# Fitting a minibinder to a HutD/Ves family protein

How do you grip a surface where greasy tryptophan and proline rings sit among charged arginines and polar backbone groups? A binder has to cover the nonpolar parts while leaving the polar ones access to water or a hydrogen-bond partner. That is the problem posed by our target, a HutD/Ves family protein from Burkholderiales. Every structure and outcome here is computed, and none comes from a binding measurement.

Target sequence: MQQLSTCDVAPVPWRNGGGLTRELLAWPSPQAWCCRLSVADIGSDGPFSAFPGVVRHFVVLDGDGVVLDFAGRKVEQRPGDAPLVFDGATAPGCRLLGGPVRDLNLMCRGGHGALRPVEGAWRPPHRGLAGLFTRVSGTWRAGADVLALPAQTLLTADPVDGTPWTFEPDAPTALSGWWFSHALSPEDTH

The binder has 65 residues, with two helices followed by a tail.

Starting binder: SYDDLTDEERDAKINELTELAMKLHELLEALEKAGAPEEAIEAVRKAFEETEAKVEYLMKGIEDH

Folding the sequences together gives this model.
Amino acid sequence: MQQLSTCDVAPVPWRNGGGLTRELLAWPSPQAWCCRLSVADIGSDGPFSAFPGVVRHFVVLDGDGVVLDFAGRKVEQRPGDAPLVFDGATAPGCRLLGGPVRDLNLMCRGGHGALRPVEGAWRPPHRGLAGLFTRVSGTWRAGADVLALPAQTLLTADPVDGTPWTFEPDAPTALSGWWFSHALSPEDTH
Amino acid sequence: SYDDLTDEERDAKINELTELAMKLHELLEALEKAGAPEEAIEAVRKAFEETEAKVEYLMKGIEDH
Repeated sequence: MQQLSTCDVAPVPWRNGGGLTRELLAWPSPQAWCCRLSVADIGSDGPFSAFPGVVRHFVVLDGDGVVLDFAGRKVEQRPGDAPLVFDGATAPGCRLLGGPVRDLNLMCRGGHGALRPVEGAWRPPHRGLAGLFTRVSGTWRAGADVLALPAQTLLTADPVDGTPWTFEPDAPTALSGWWFSHALSPEDTH
Repeated sequence: SYDDLTDEERDAKINELTELAMKLHELLEALEKAGAPEEAIEAVRKAFEETEAKVEYLMKGIEDH
């Protein structure tokens, strides 16, 4: 069981100077990841990088939002919107709707990952990676395991078969965080 | 050579080698858990590390967001 808060990760500037990225998870390794979860700060307009063979899951955590331009098809993404899932081979243009935006970004080669809003108890997959990214502070529970988590914190844990996970925010909110999963093989996606 | 790849060939190779790295990592963990012979564990570890180095080389110059 591992816990990593966004504020404890050193940011890495983008080559173009338009933003910063904090890598929270890169599996099996940072050098050769099949699954990557990151928090980025977008400071200026500009296109995303292309990642052919990667499925991207995109969530706005803070700011006024963005417009992503997929070769003329424009998609707005704002805080509170469901995760946007798109083919990483398509590097969209990005325009800030106001000031800087912070986003949560899940990248999975082969498309075996998911982000799901916390909406009660969740049964993590039997195998593969499973976790919680918190939007707000609260308490995570899985059976007898109990952890208080800060906002914008990634918890990863090994699922115990049949044991649901819950997350109770410290204060009422419509959106407290996202369940994260990644299948290690196609048979693990059942 | 990796220096002669088109962008499309490089991207395909990154995906291929990353999938191989994932499989080697899983095999390495399984062998360690099973207490396999040192020689088998070291051979798989070396293959994993060599694969990581190839991906890292191909990925330089790609990664912003």

Each round makes one or more swaps in the parent sequence, meaning the best binder so far, and is judged against it.

## Aspartate 11 to isoleucine

What does isoleucine do at this spot on the first helix? It makes a far poorer predicted binder. Binder Asp11 rests against target Pro52, and after the swap the binder cannot be placed reliably. A greasy side chain looks reasonable beside proline, so the contacts don't explain the loss.

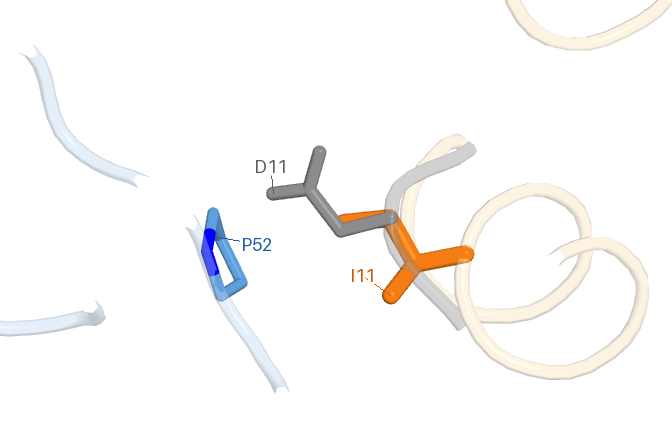
Aspartate 11 to isoleucine near target Pro52, with the old side chain gray, the new one orange and target residues blue. In every panel, a dashed line is a polar contact in that particular model; the text follows the consensus of the predictions, so the two can differ.

## Phenylalanine 48 to tyrosine

What happens when this second-helix ring gains a hydroxyl? The swap is predicted to destabilize the complex greatly. Binder Phe48 lies against target Pro28, a favorable kind of ring pairing, while the tyrosine version has no trustworthy bound arrangement to inspect.

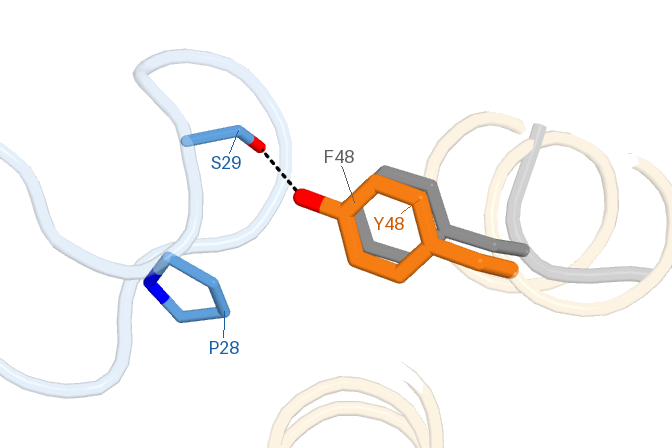
Phenylalanine 48 to tyrosine, with target Pro28 and Ser29.

## Aspartate 64 to tyrosine

How does the tail take an aromatic ring? The result is a poorer predicted binder. Binder Asp64 only grazes target Trp14, Thr21 and Ser49, whereas tyrosine settles against Trp14. That closer contact is apparently not enough.

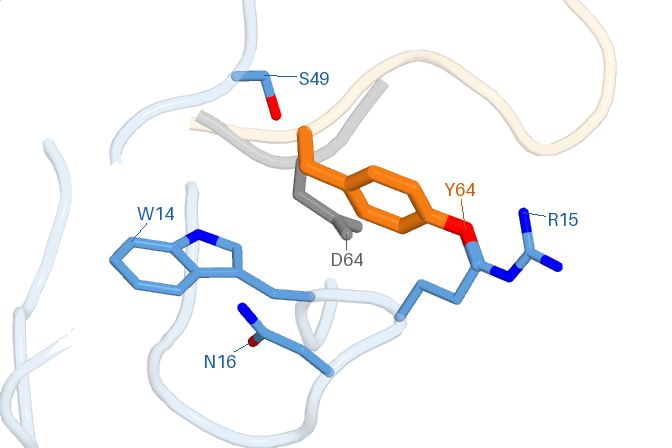
Aspartate 64 to tyrosine, with target Trp14, Arg15 and Ser49.

## Glutamate 26 to methionine

What about trading this first-helix charge for methionine? The swap is predicted to stabilize the complex, and it enters the parent sequence. Both side chains touch target Trp27 and Leu184, but flexible, nonpolar methionine probably suits those greasy neighbors better than a carboxylate does.

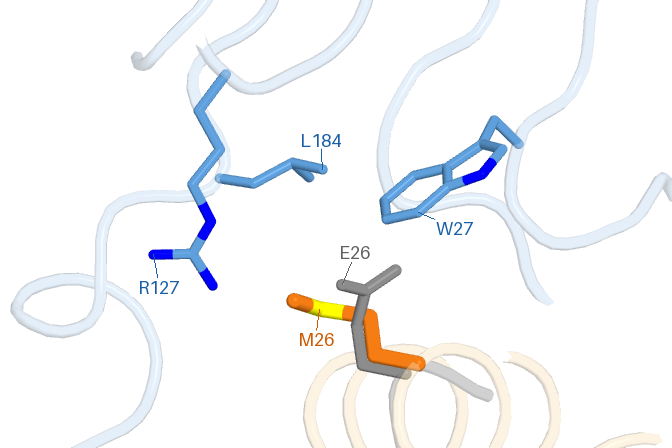
Glutamate 26 to methionine, with target Trp27, Arg127 and Leu184.

## Asparagine 15 to valine

How does valine compare with asparagine on the first helix? Predicted binding is about the same, so the parent sequence stays. Binder Asn15 hydrogen-bonds to target Arg109 and the Pro52 backbone. Valine instead leans on Pro52, joined by binder Ile14, and this nonpolar contact may offset the lost bonds.

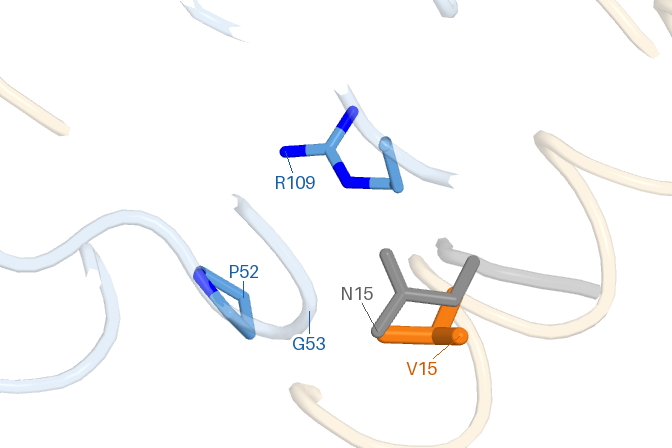
Asparagine 15 to valine, with target Pro52, Gly53 and Arg109.

## Asparagine 15 to valine, alanine 21 to isoleucine, isoleucine 62 to leucine

What if that valine comes with swaps in the same helix and the tail? This is a much poorer predicted binder. Binder Ile21 reaches target Pro28 and Ala32, but position 15 loses its hydrogen bonds and position 62 its hold on target Phe51. Binder Met26 also leaves target Trp27. Valine alone is neutral, which points to the other swaps or the combination.

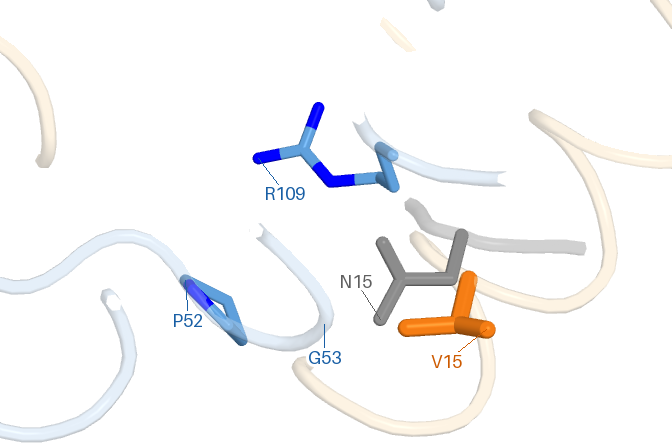
Asparagine 15 to valine within the triple swap, with target Pro52, Gly53 and Arg109.

## Methionine 22 to phenylalanine

How does a ring fare at this first-helix position? It is predicted to destabilize the complex severely. Binder Met22 nestles against target Trp27 and Cys34, and with phenylalanine no dependable placement emerges. A rigid ring may not fit where methionine can bend.

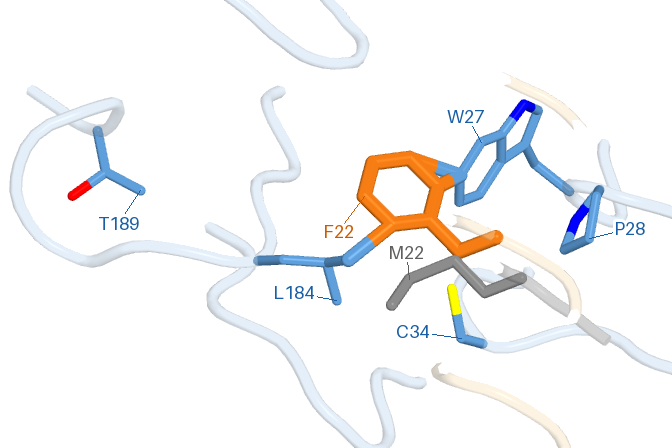
Methionine 22 to phenylalanine, with target Trp27, Pro28 and Cys34.

## Asparagine 15 to aspartate, glutamate 19 to tyrosine, histidine 25 to valine

What do these first-helix swaps do together? They give a far poorer predicted binder. Binder Asp15 lacks asparagine's hydrogen bonds, and Tyr19, like the glutamate before it, only brushes target Cys34. Binder Val25 keeps histidine's contact with target Pro28 but loses Trp27, as does binder Met26. No single swap can be blamed.

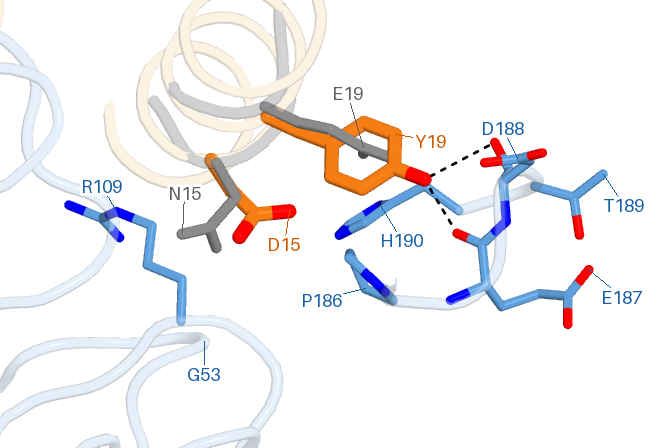
Asparagine 15 to aspartate and glutamate 19 to tyrosine, with target Gly53, Arg109 and Pro186 through His190.

## Phenylalanine 48 to tyrosine, with Met26 present

How does this swap behave in the current parent sequence? It yields a poorer predicted binder. Binder Tyr48 hydrogen-bonds to target Ser29 but gives up phenylalanine's contact with Pro28, suggesting that the ring pairing is worth more.

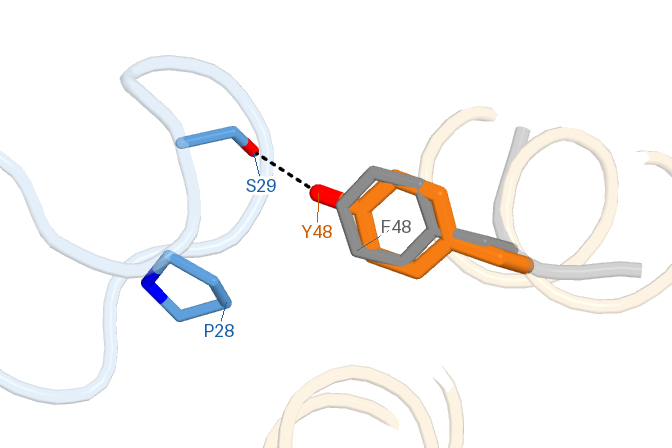
Phenylalanine 48 to tyrosine beside target Pro28 and Ser29.

## Aspartate 64 to valine

What does a small branched side chain do in the tail? Predicted stability is essentially unchanged, and the swap is dropped. Aspartate's glancing contacts give way to firmer ones with target Trp33, Arg36, Phe51 and Met107. Why these bring no gain is unclear.

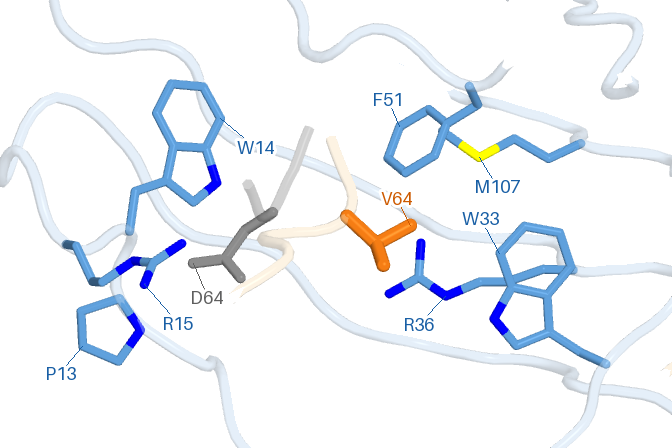
Aspartate 64 to valine, with target Trp33, Arg36, Phe51 and Met107.

## Aspartate 11 to isoleucine, asparagine 15 to phenylalanine, lysine 23 to leucine

What comes of a greasier first helix? The trio is predicted to destabilize the complex sharply. Binder Ile11 still meets target Pro52, while Phe15 exchanges hydrogen bonds for contact with target Arg109 and Gly110. Binder position 23 has no steady partner before or after. Ile11 is a suspect, given its result alone.

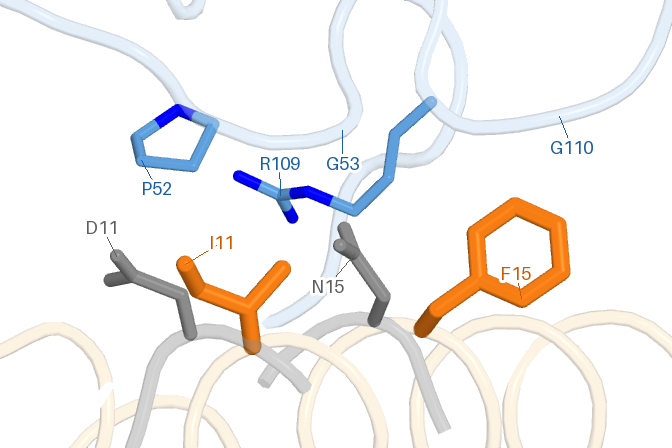
Asparagine 15 to phenylalanine and aspartate 11 to isoleucine, with target Pro52, Arg109 and Gly110.

## Aspartate 64 to proline

How does proline fare in the tail? It makes a better predicted binder, which becomes the parent sequence. Where aspartate skims the surface, binder Pro64 sits against target Trp14 and Thr21, and its backbone hydrogen-bonds to Arg36. Binder Glu63 gains hydrogen bonds to target Arg15 and Ser49, though binder His65 loses a bond to that serine. Proline restricts the backbone more than tyrosine or valine does, so it may hold the tail in a suitable shape.

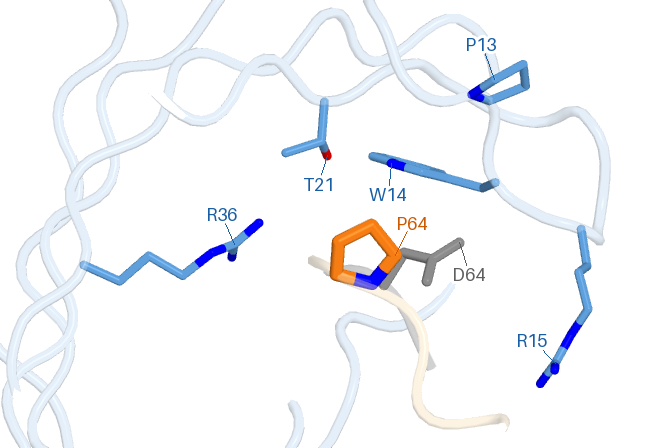
Aspartate 64 to proline, with target Trp14, Thr21 and Arg36.

## Valine 55 to threonine

Does a hydroxyl matter at this second-helix site? Predicted binding holds level, and valine stays. Threonine keeps valine's contact with target Ala32 and adds Gln31. Their similar shapes may explain the tie.

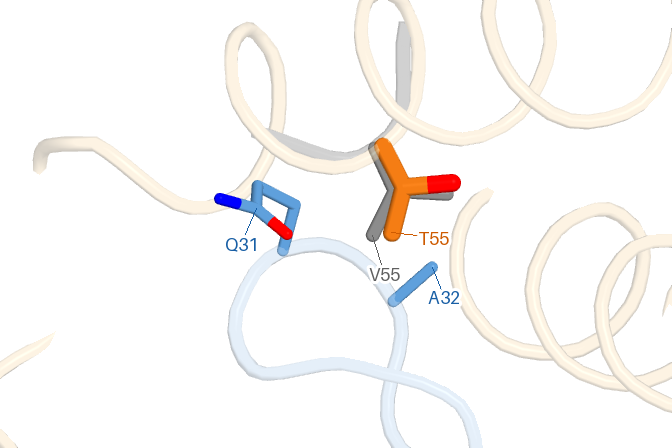
Valine 55 to threonine, with target Gln31 and Ala32.

## Glutamate 52 to lysine

What follows from reversing this charge on the second helix? The design is a far poorer predicted binder, with no reliable bound position. Binder Glu52 hydrogen-bonds to target Ser29 and touches Gln31. Charged lysine cannot accept a hydrogen bond, which may be the trouble.

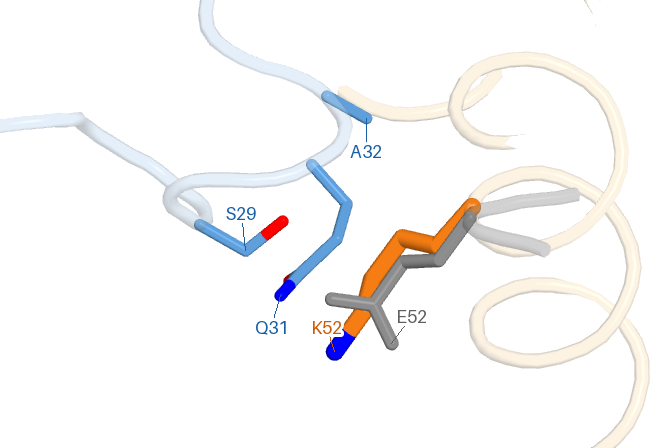
Glutamate 52 to lysine, with target Ser29, Gln31 and Ala32.

## Asparagine 15 to valine, glutamate 19 to leucine, valine 55 to serine

What happens when both helices change at once? These swaps are predicted to stabilize the complex, and all join the parent sequence. Binder Val15 trades hydrogen bonds for contact with target Pro52. Binder Leu19 lies along target Arg109, where glutamate has no steady partner. Binder Ser55 stays against target Ala32 and adds a hydrogen bond to the Gln31 backbone. Since Val15 alone is neutral in an earlier parent sequence, the other swaps plausibly contribute, but neither is tested separately.

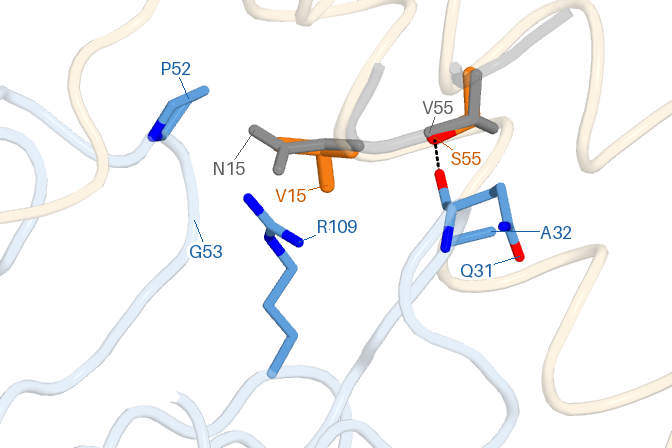
Asparagine 15 to valine and valine 55 to serine, with target Gln31, Ala32, Pro52 and Arg109.

## Glutamate 56 to lysine

How does the second helix take a charge reversal here? Predicted stability is about the same, so glutamate remains. Either side chain rests against target Gln31, suggesting that this contact depends little on charge.

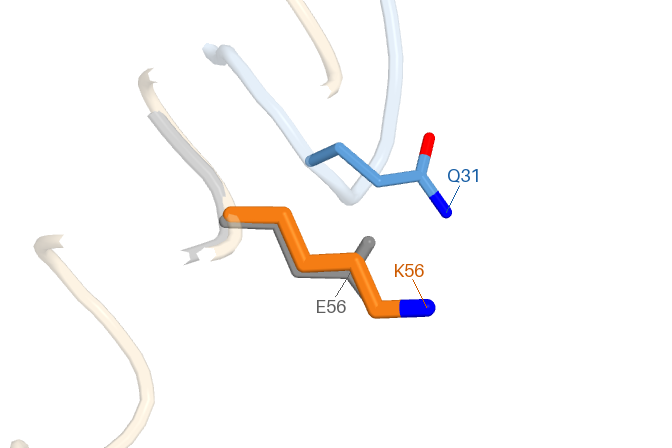
Glutamate 56 to lysine, with target Gln31.

## What this target wants from a binder

The best design carries Val15, Leu19, Met26, Ser55 and Pro64, and is a far better predicted binder than the start.

Final binder: SYDDLTDEERDAKIVELTLLAMKLHMLLEALEKAGAPEEAIEAVRKAFEETEAKSEYLMKGIEPH

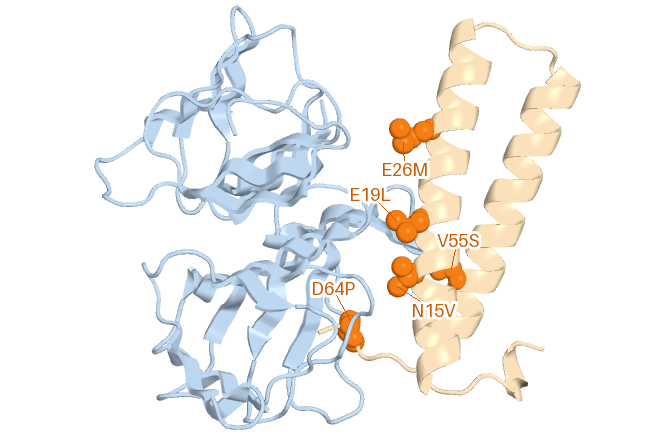
The final complex, with the target pale blue, the binder pale orange and side chains that differ from the start as orange spheres.

On the binder's first helix, the predictions favor flexible, nonpolar methionines at 22 and 26, which join His25 around target Trp27. They also favor keeping binder Asp11 beside target Pro52. Position 15 accepts asparagine or valine, and the best combination pairs valine with a leucine at 19 against target Arg109 and a serine at 55 bonded to the target backbone.

On the second helix, they favor the plain ring of Phe48 against target Pro28 and a hydrogen-bond acceptor, Glu52, facing target Ser29. Position 56 tolerates either charge. In the tail, they favor proline at 64 against target Trp14. Binder His65, never swapped, contacts that same tryptophan and hydrogen-bonds to target Ser49, Arg56 and Asp103.

The predictions disfavor isoleucine at 11, phenylalanine at 22, tyrosine at 48 or 64, and lysine at 52. Combinations that pull away from target Trp27 also fare badly, and extra bulk or contact alone does not ensure better predicted binding.